Researcher: The only histidine in our target, the bacterial sulfurtransferase-like selenium metabolism protein YedF, sits in a loop at the site facing an 89-residue helical minibinder.

The target sequence is: MNFLYLNSDKMGEGNAQLGRQLLLAFLEKLADSDVPVDVVGCLNSSIFLTTTPDSPALASLRKLEARGARIVTCGICINYFHRRELLQIGEIGSMDRTVQYMTTADRVIRPC

The starting binder is: GWYEIELEARERLEELEAYARRHGAERVYSRLLDRYNKRALRVMKRTYRRARRAGRSRPTPEAYERARRELMGGIDELRRELRAAVAAA

Folding the sequences together gives this model.
Amino acid sequence: MNFLYLNSDKMGEGNAQLGRQLLLAFLEKLADSDVPVDVVGCLNSSIFLTTTPDSPALASLRKLEARGARIVTCGICINYFHRRELLQIGEIGSMDRTVQYMTTADRVIRPC
Amino acid sequence: GWYEIELEARERLEELEAYARRHGAERVYSRLLDRYNKRALRVMKRTYRRARRAGRSRPTPEAYERARRELMGGIDELRRELRAAVAAA
């Protein structure tokens, strides 16, 4: 099982605008590749990618979902930001599931 | 689109959160943020509902700009109330 773990909407520390562009580019390249991804977990600021209408990440995430990936957004984070009714793709997850994914995956892909 | 509006809002809100933390006003900030978020959700829902009723799949540029102004105005109100609470402490 390959787990794509997104704990931020930025790739790398430093310039925030560049970091957001880098993460979007990473997701696009990954979605267009043959690399298997079984679960995508979104925590903290990455939940804005799954809970914002017209999010620039949606096309890439939809490609991953179409290839069999489950898109999972942190429930704690959704509640903190009051975004439960805004989920654009996938399902709401839990920290227990995130721990299980991170501890049992064959590969954890974490660009951020 | 809505994503850019939210990026602008997050940047300003993060600055206010840092201000609140420096002055020990995190509880006040949290209360004001909750109120702002509820308003922001209402503005978002209304904006997309109006687009749908007009037969569009998304808001016009003019509708996005109106929504952006409402959200930034809400942040300005939050800023004023937070600063007033810090000054009164």
């Amino acid at each position: 099982m390959n787990f794509l773990y997104l704990n931020s909407d930025k790739m790398g520390e430093g310039n925030a605008q560049l970091g957001r562009q880098l993460l979007l580019a990473f997701l696009e390249k990954l979605a267009d590749s043959d690399v298997p991804v079984d679960v995508v977990g979104c925590l903290n600021s990455s939940i804005f990618l799954t809970t914002t209408p017209d999010s620039p990440a949606l096309a890439s995430l939809r490609k991953l979902e179409a290839r069999g990936a489950r898109i999972v957004t942190c429930g704690i984070c959704i509640n903190y930001f009051h975004r439960r009714e805004l989920l654009q793709i996938g399902e709401i997850g839990s920290m227990d599931r995130t721990v299980q994914y991170m501890t049992t995956a064959d590969r954890v892909i974490r660009p951020c | 689109g809505w994503y850019e509006i939210e990026l602008e809002a997050r940047e300003r809100l993060e600055e206010l959160e840092a201000y609140a933390r420096r002055h020990g006003a995190e509880r006040v900030y949290s209360r004001l943020l909750d109120r702002y978020n509820k308003r922001a959700l209402r503005v978002m829902k209304r904006t997309y509902r109006r687009a749908r009723r007009a037969g569009r799949s998304r808001p016009t540029p003019e509708a996005y700009e109106r929504a952006r102004r409402e959200l930034m105005g809400g942040i300005d109100e939050l800023r004023r109330e937070l600063r007033a609470a810090v000054a009164a402490a």

Modeller: Every structure here is computed, and every effect on binding is a judgement drawn from the predicted interface, with nothing measured. Each design mutates the parent sequence, meaning the best binder so far.

Researcher: What comes of aspartate in place of Glu6, glutamate in place of Asp34 and glutamate in place of Tyr48?

Modeller: On the binder's first helix, Glu6 hydrogen-bonds to target Thr52 and forms a salt bridge with Arg83. On its second, Asp34 hydrogen-bonds to target His82 and Tyr48 rests on Pro53. Predicted binding is essentially unchanged, so the parent sequence stays. Asp6 keeps both polar links, while Glu34 loses its hydrogen bond and Glu48 has no steady contact. Binder Trp2 settles on Pro53, perhaps compensating.

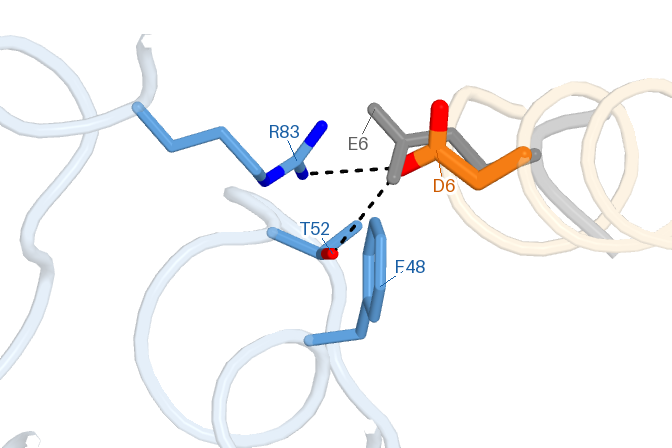
Aspartate in place of Glu6 near target Phe48, Thr52 and Arg83, with the old side chain gray, the new one orange and target residues blue. Here and below, any dashes link polar atoms that lie close in one sampled model; the discussion ignores those that don't recur across predictions.

Researcher: And isoleucine in place of both Glu6 and Glu17, tryptophan in place of Leu41 and lysine in place of Arg58?

Modeller: Glu6 holds its two partners, Glu17 has none, second-helix Leu41 meets target Leu86, and loop residue Arg58 grazes target Asp54. The combination is predicted to impair binding severely. No reliable placement emerges, so lost polar links and crowding by tryptophan are only possibilities.

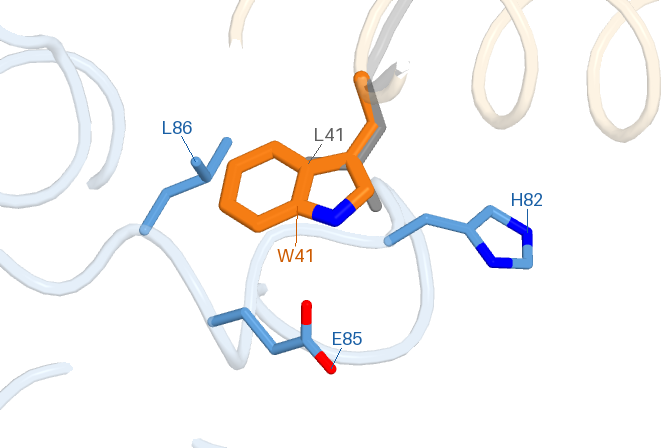
Tryptophan in place of Leu41, overlaid on the parent's pose near target His82, Glu85 and Leu86.

Researcher: What about glutamine in place of Trp2, tyrosine in place of Glu6 and methionine in place of Leu41?

Modeller: Trp2 skims target Thr52 and Pro53, Glu6 links Thr52 and Arg83, and Leu41 touches Leu86. These mutations are predicted to impair binding greatly. Gln2 packs closer and gains a backbone hydrogen bond with target Asp54, but Tyr6 switches to target Asp9 and Phe48, and Met41 leaves Leu86. The gains probably cannot repay the lost salt bridge and packing.

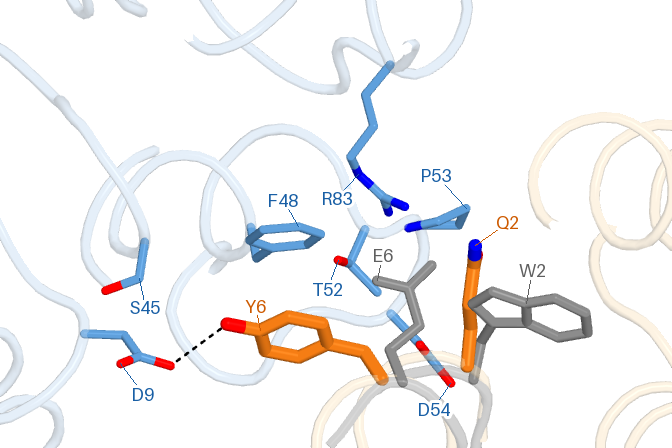
Glutamine in place of Trp2 and tyrosine in place of Glu6, near target Asp9, Phe48 and Thr52.

Researcher: Suppose we put glutamine in place of both Trp2 and Leu7, methionine in place of Tyr3 and lysine in place of Asp34?

Modeller: Beside the loosely engaged Trp2, Tyr3 covers target Thr52 and Pro56, while Leu7 meets Arg20 and Asp34 holds His82. Binding is predicted to be badly impaired. The binder's position becomes too uncertain for contacts to explain why.

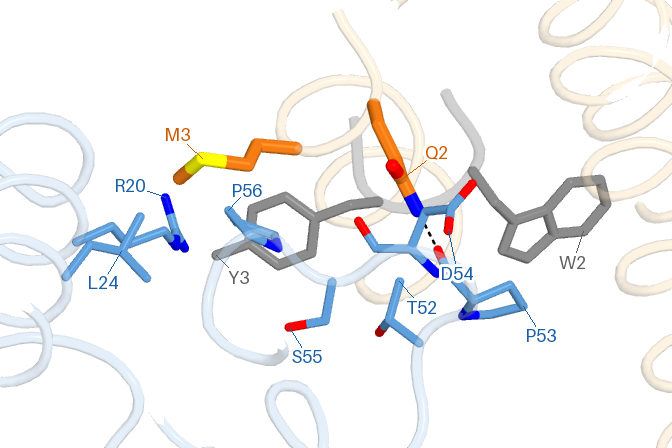
Methionine in place of Tyr3 and glutamine in place of Trp2, near target Thr52, Pro53 and Pro56.

Researcher: How about methionine in place of Trp2, glutamate in place of Arg22 and tryptophan in place of Tyr48?

Modeller: Trp2 only brushes the target, Arg22 has no lasting contact, and Tyr48 lies on Pro53. This design is predicted to improve binding and becomes the parent sequence. Met2 fits against target Thr52 with a backbone hydrogen bond to Asp54, Trp48 spans Pro53 and Asp54, and binder Tyr3 gains target Phe48. A flexible chain and a broader ring may together suit this target loop.

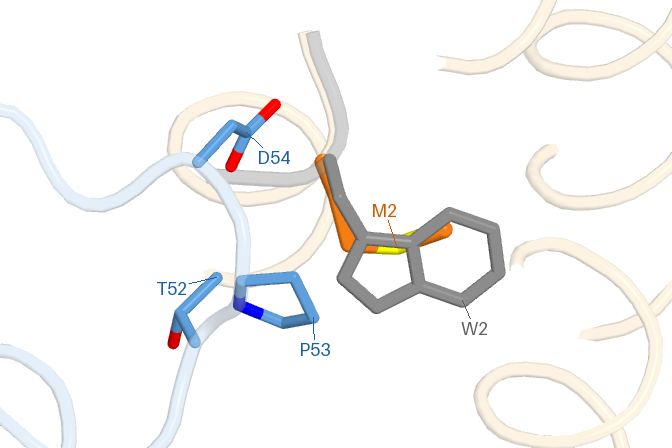
Methionine in place of Trp2, near target Thr52, Pro53 and Asp54.

Researcher: What follows from tryptophan in place of Met2, aspartate in place of Glu6 and tyrosine in place of Met44?

Modeller: Met2 and Glu6 both engage target Thr52, and second-helix Met44 bridges target Pro53 and Leu86. The set is predicted to impair binding. Asp6 and Tyr44 keep the old partners, and binder Glu11 gains target Arg20. However, binder positions 2 and 64 lose hydrogen bonds to Asp54 and Tyr3 loses some packing, which likely outweighs that.

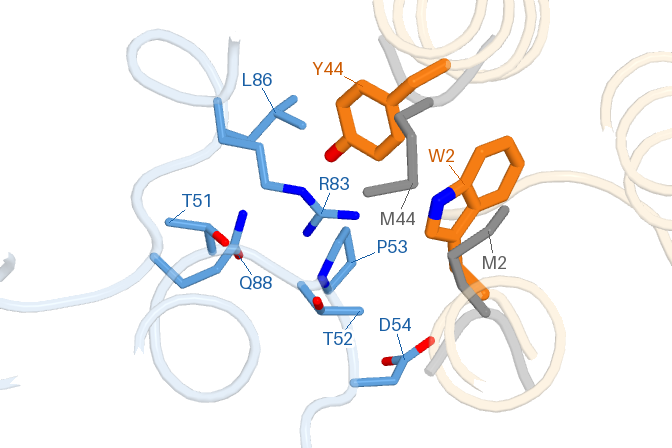
Tyrosine in place of Met44 and tryptophan in place of Met2, near target Thr52, Pro53 and Leu86.

Researcher: And tryptophan in place of Met2, arginine in place of Lys38, tyrosine in place of Leu41 and glutamate in place of Met44?

Modeller: Met2 holds target Thr52 and Asp54, Lys38 touches His82, and Leu41 and Met44 share Leu86. A large impairment of binding is predicted. Trp2 and Arg38 preserve their contacts, Tyr41 hydrogen-bonds to target Glu85, and Glu44 pairs with Arg83 but leaves Pro53. Charge in a nonpolar spot may be costly, as may contacts lost by binder Asp34, Lys45 and Tyr64.

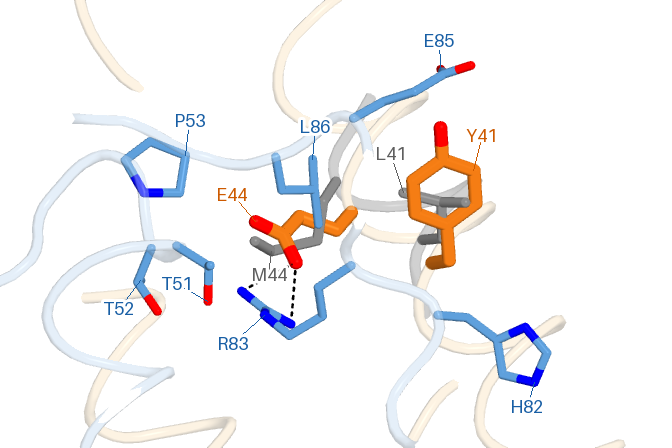
Glutamate in place of Met44 and tyrosine in place of Leu41, near target Arg83, Glu85 and Leu86.

Researcher: What does leucine in place of Arg10 do?

Modeller: Arg10, on the first helix, forms a salt bridge with target Asp9 and leans on Phe48. The mutation is predicted to improve binding and is carried forward. Leu10 meets target Phe81, binder Glu6 and Leu7 gain Phe48, and Leu7 also reaches Asp9. Closer packing around these rings plausibly outweighs the salt bridge in this sequence.

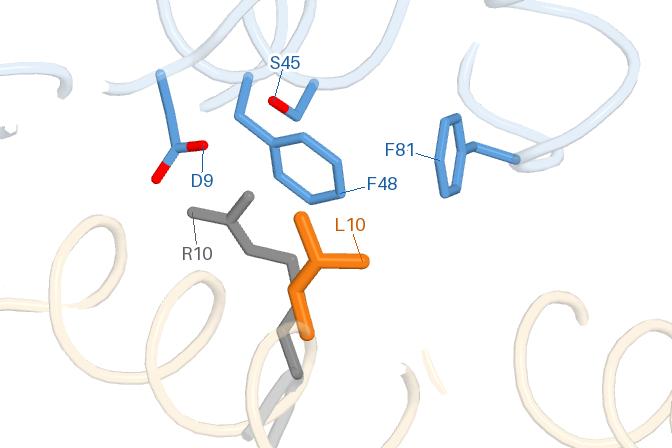
Leucine in place of Arg10, near target Asp9, Phe48 and Phe81.

Researcher: What about aspartate in place of both Glu11 and Leu33, with valine in place of Trp48?

Modeller: Glu11 pairs with target Arg20, Leu33 lies against Tyr80, and Trp48 covers Pro53 and Asp54. Together they are predicted to impair binding sharply once mutated. Asp11 keeps the pairing and Asp33 hydrogen-bonds to Tyr80, but Val48 scarcely reaches Pro53, and binder Asn37 loses its bond to Tyr80's backbone. Reduced nonpolar coverage is a likely contributor.

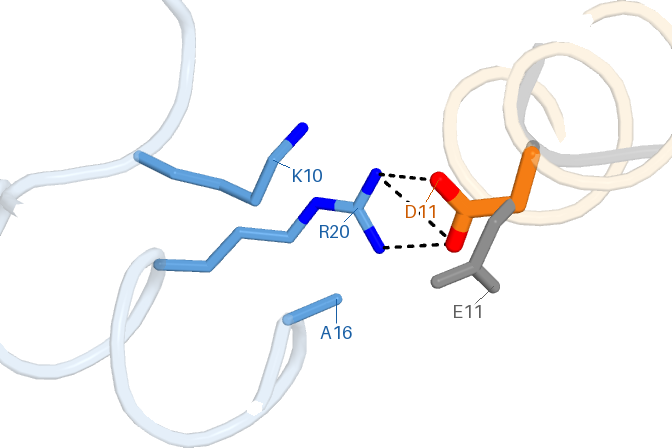
Aspartate in place of Glu11, near target Lys10, Ala16 and Arg20.

Researcher: And tryptophan in place of Tyr3, alanine in place of Glu6 and lysine in place of Asp34?

Modeller: Tyr3 nestles among target Phe48, Leu49, Thr52 and Pro56, while the two acids bond to Thr52, Arg83 and His82. Predicted binding is heavily impaired. Trp3 retains the contacts, but Ala6 and Lys34 merely touch Phe48 and His82, which suggests the missing polar links are responsible.

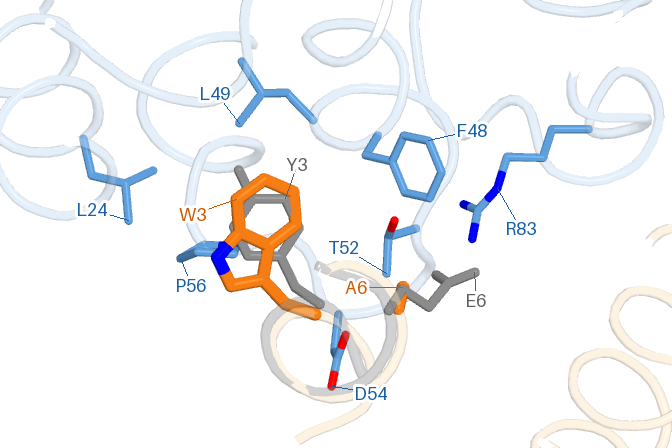
Tryptophan in place of Tyr3 and alanine in place of Glu6, near target Phe48, Thr52 and Arg83.

Researcher: What happens with tryptophan in place of Met2 alone?

Modeller: Met2 has its packing on target Thr52 and its backbone bond with Asp54. This mutation is predicted to impair binding greatly. Trp2 keeps Thr52 but loses the bond, and binder Asn37 and Lys38 shed contacts around target Phe81. The bulky ring may shift the whole binder, though the bond's survival in an earlier tryptophan design suggests that context matters.

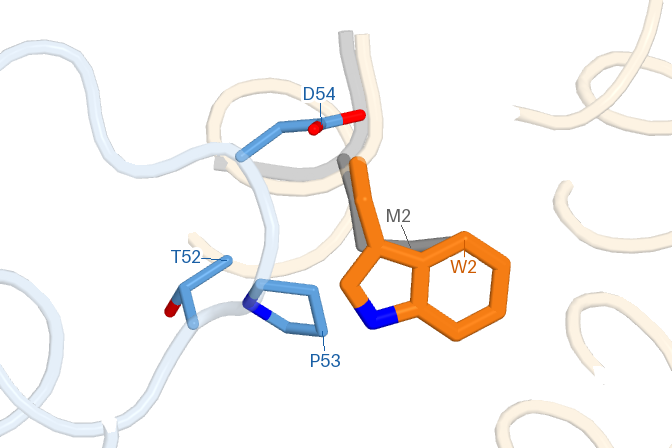
Tryptophan in place of Met2, near target Thr52, Pro53 and Asp54.

Researcher: How about aspartate in place of Glu11, phenylalanine in place of Tyr29, threonine in place of Met44 and glycine in place of Ala63?

Modeller: Glu11 pairs with target Arg20 and Met44 spans Pro53 and Leu86. Tyr29 and Ala63, on the second and third helices, have no steady target partner. The design is predicted to improve binding, so all four mutations enter the parent sequence. Asp11 and Thr44 keep the same partners and Glu6 loses its Thr52 hydrogen bond, leaving the gain unexplained by contacts.

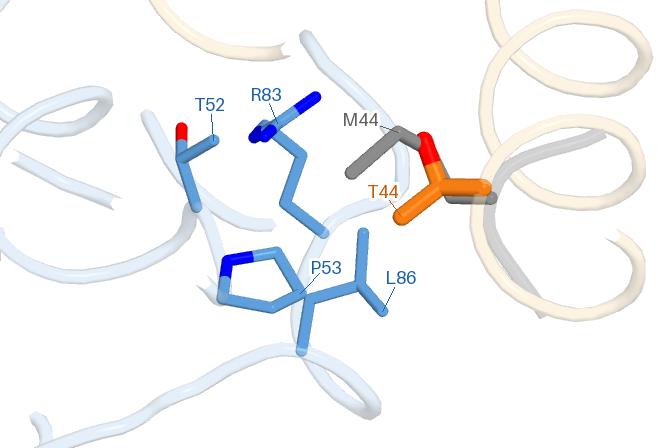
Threonine in place of Met44, near target Pro53 and Leu86.

Researcher: Suppose we put asparagine in place of Tyr3, aspartate in place of Glu6 and leucine in place of Asp34?

Modeller: Tyr3 reaches target Phe48 and Leu49, Glu6 pairs with Arg83, and Asp34 bonds to His82. These changes are predicted to impair binding. Asp6 keeps its contacts, but Asn3 gives up Phe48 and Leu49 while hydrogen-bonding to Thr52, and Leu34 lets go of His82. Either loss could matter.

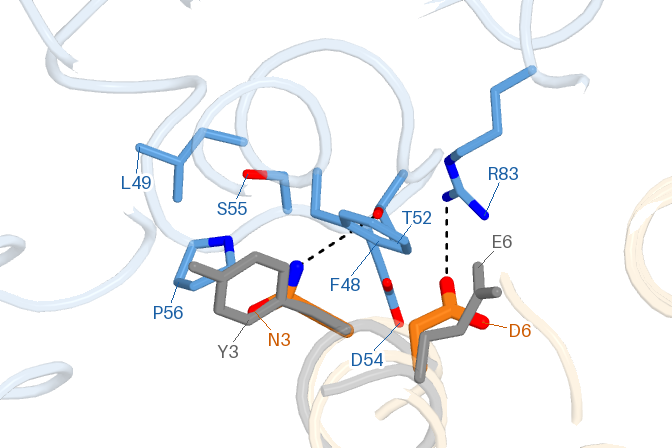
Asparagine in place of Tyr3 and aspartate in place of Glu6, near target Phe48, Thr52 and Arg83.

Researcher: And lysine in place of Tyr3, serine in place of Asp34 and isoleucine in place of Asn37?

Modeller: Tyr3 fills its largely nonpolar patch, Asp34 holds target His82, and Asn37 bonds to the backbone of target Tyr80. The prediction is severely impaired binding. No dependable arrangement is found, possibly because both helices lose anchors at once.

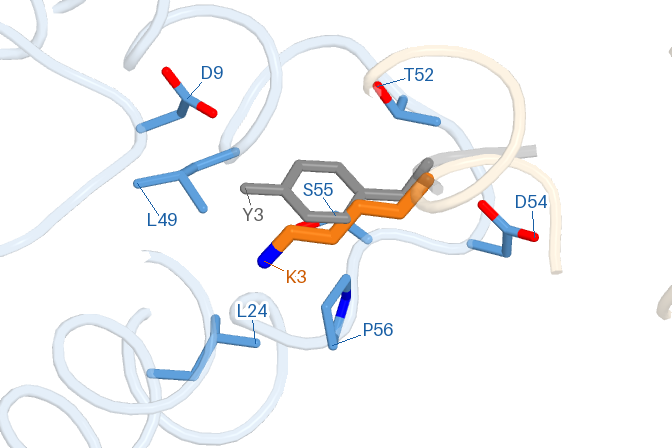
Lysine in place of Tyr3, overlaid on the parent's pose near target Leu49, Thr52 and Pro56.

Researcher: What does arginine in place of Leu10 do here?

Modeller: Leu10 touches target Phe81. The reversal is predicted to leave binding about the same, and leucine stays. Arg10 lies against both Phe48 and Phe81, without its earlier salt bridge. Its hydrocarbon stem may stand in for leucine, whose advantage seems to depend on the surrounding sequence.

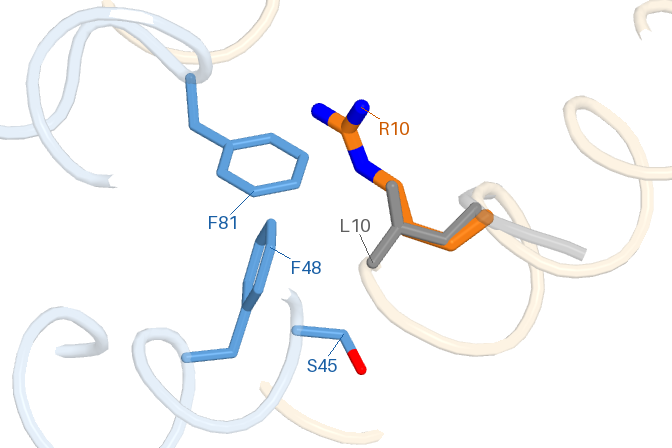
Arginine in place of Leu10, near target Phe48 and Phe81.

Researcher: And aspartate in place of Asn37?

Modeller: Asn37 hydrogen-bonds to target Tyr80's backbone and touches Phe81 and His82. The swap is predicted to impair binding. Asp37 keeps the packing but loses the bond, probably because a carboxylate cannot donate a hydrogen bond as an amide can. Binder Asp34 also loses packing against His82.

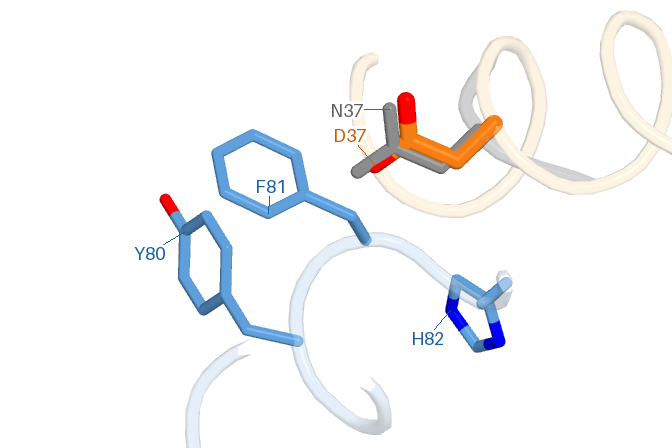
Aspartate in place of Asn37, near target Tyr80, Phe81 and His82.

Researcher: What about leucine in place of Trp48?

Modeller: Trp48 covers target Pro53 and Asp54. Leucine is predicted to impair binding. It reaches only Pro53, while binder Met2 and Thr44 lose packing on the same loop, suggesting that a broad ring helps seat its neighbours.

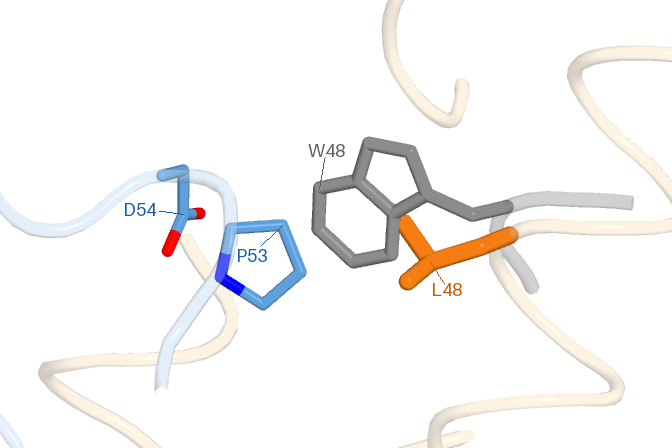
Leucine in place of Trp48, near target Pro53 and Asp54.

Researcher: Which design is best overall?

Modeller: The one carrying Met2, Leu10, Asp11, Glu22, Phe29, Thr44, Trp48 and Gly63. It has a confidently modelled interface and is predicted to bind far better than the start.

Its sequence is: GMYEIELEALDRLEELEAYAREHGAERVFSRLLDRYNKRALRVTKRTWRRARRAGRSRPTPEGYERARRELMGGIDELRRELRAAVAAA

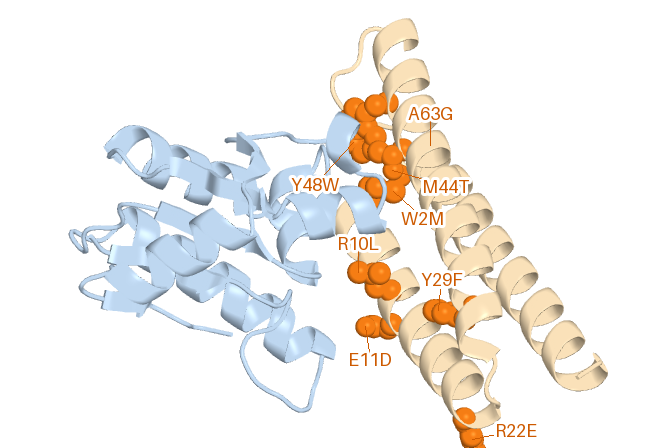
The whole complex, with the target pale blue, the binder pale orange and side chains that differ from the start as orange spheres.

Researcher: What does this target want from a binder?

Modeller: Around the target's Thr52 to Pro56 loop, the predictions favor flexible methionine at binder position 2 and aromatic rings at 3 and 48. Along target Tyr80 to His82, they favor a hydrogen-bond donor at 37, with leucine or, in some contexts, arginine at 10. Evidence from combined mutations is less direct, but supports acids at 6, 11 and 34 facing target Arg83, Arg20 and His82, leucines at 7, 33 and 41, and a modest uncharged side chain at 44.

Single mutations argue against tryptophan at 2, aspartate at 37 and leucine at 48. More broadly, the predictions favor keeping both patches packed, and disfavor giving up that fit for an extra hydrogen bond or salt bridge.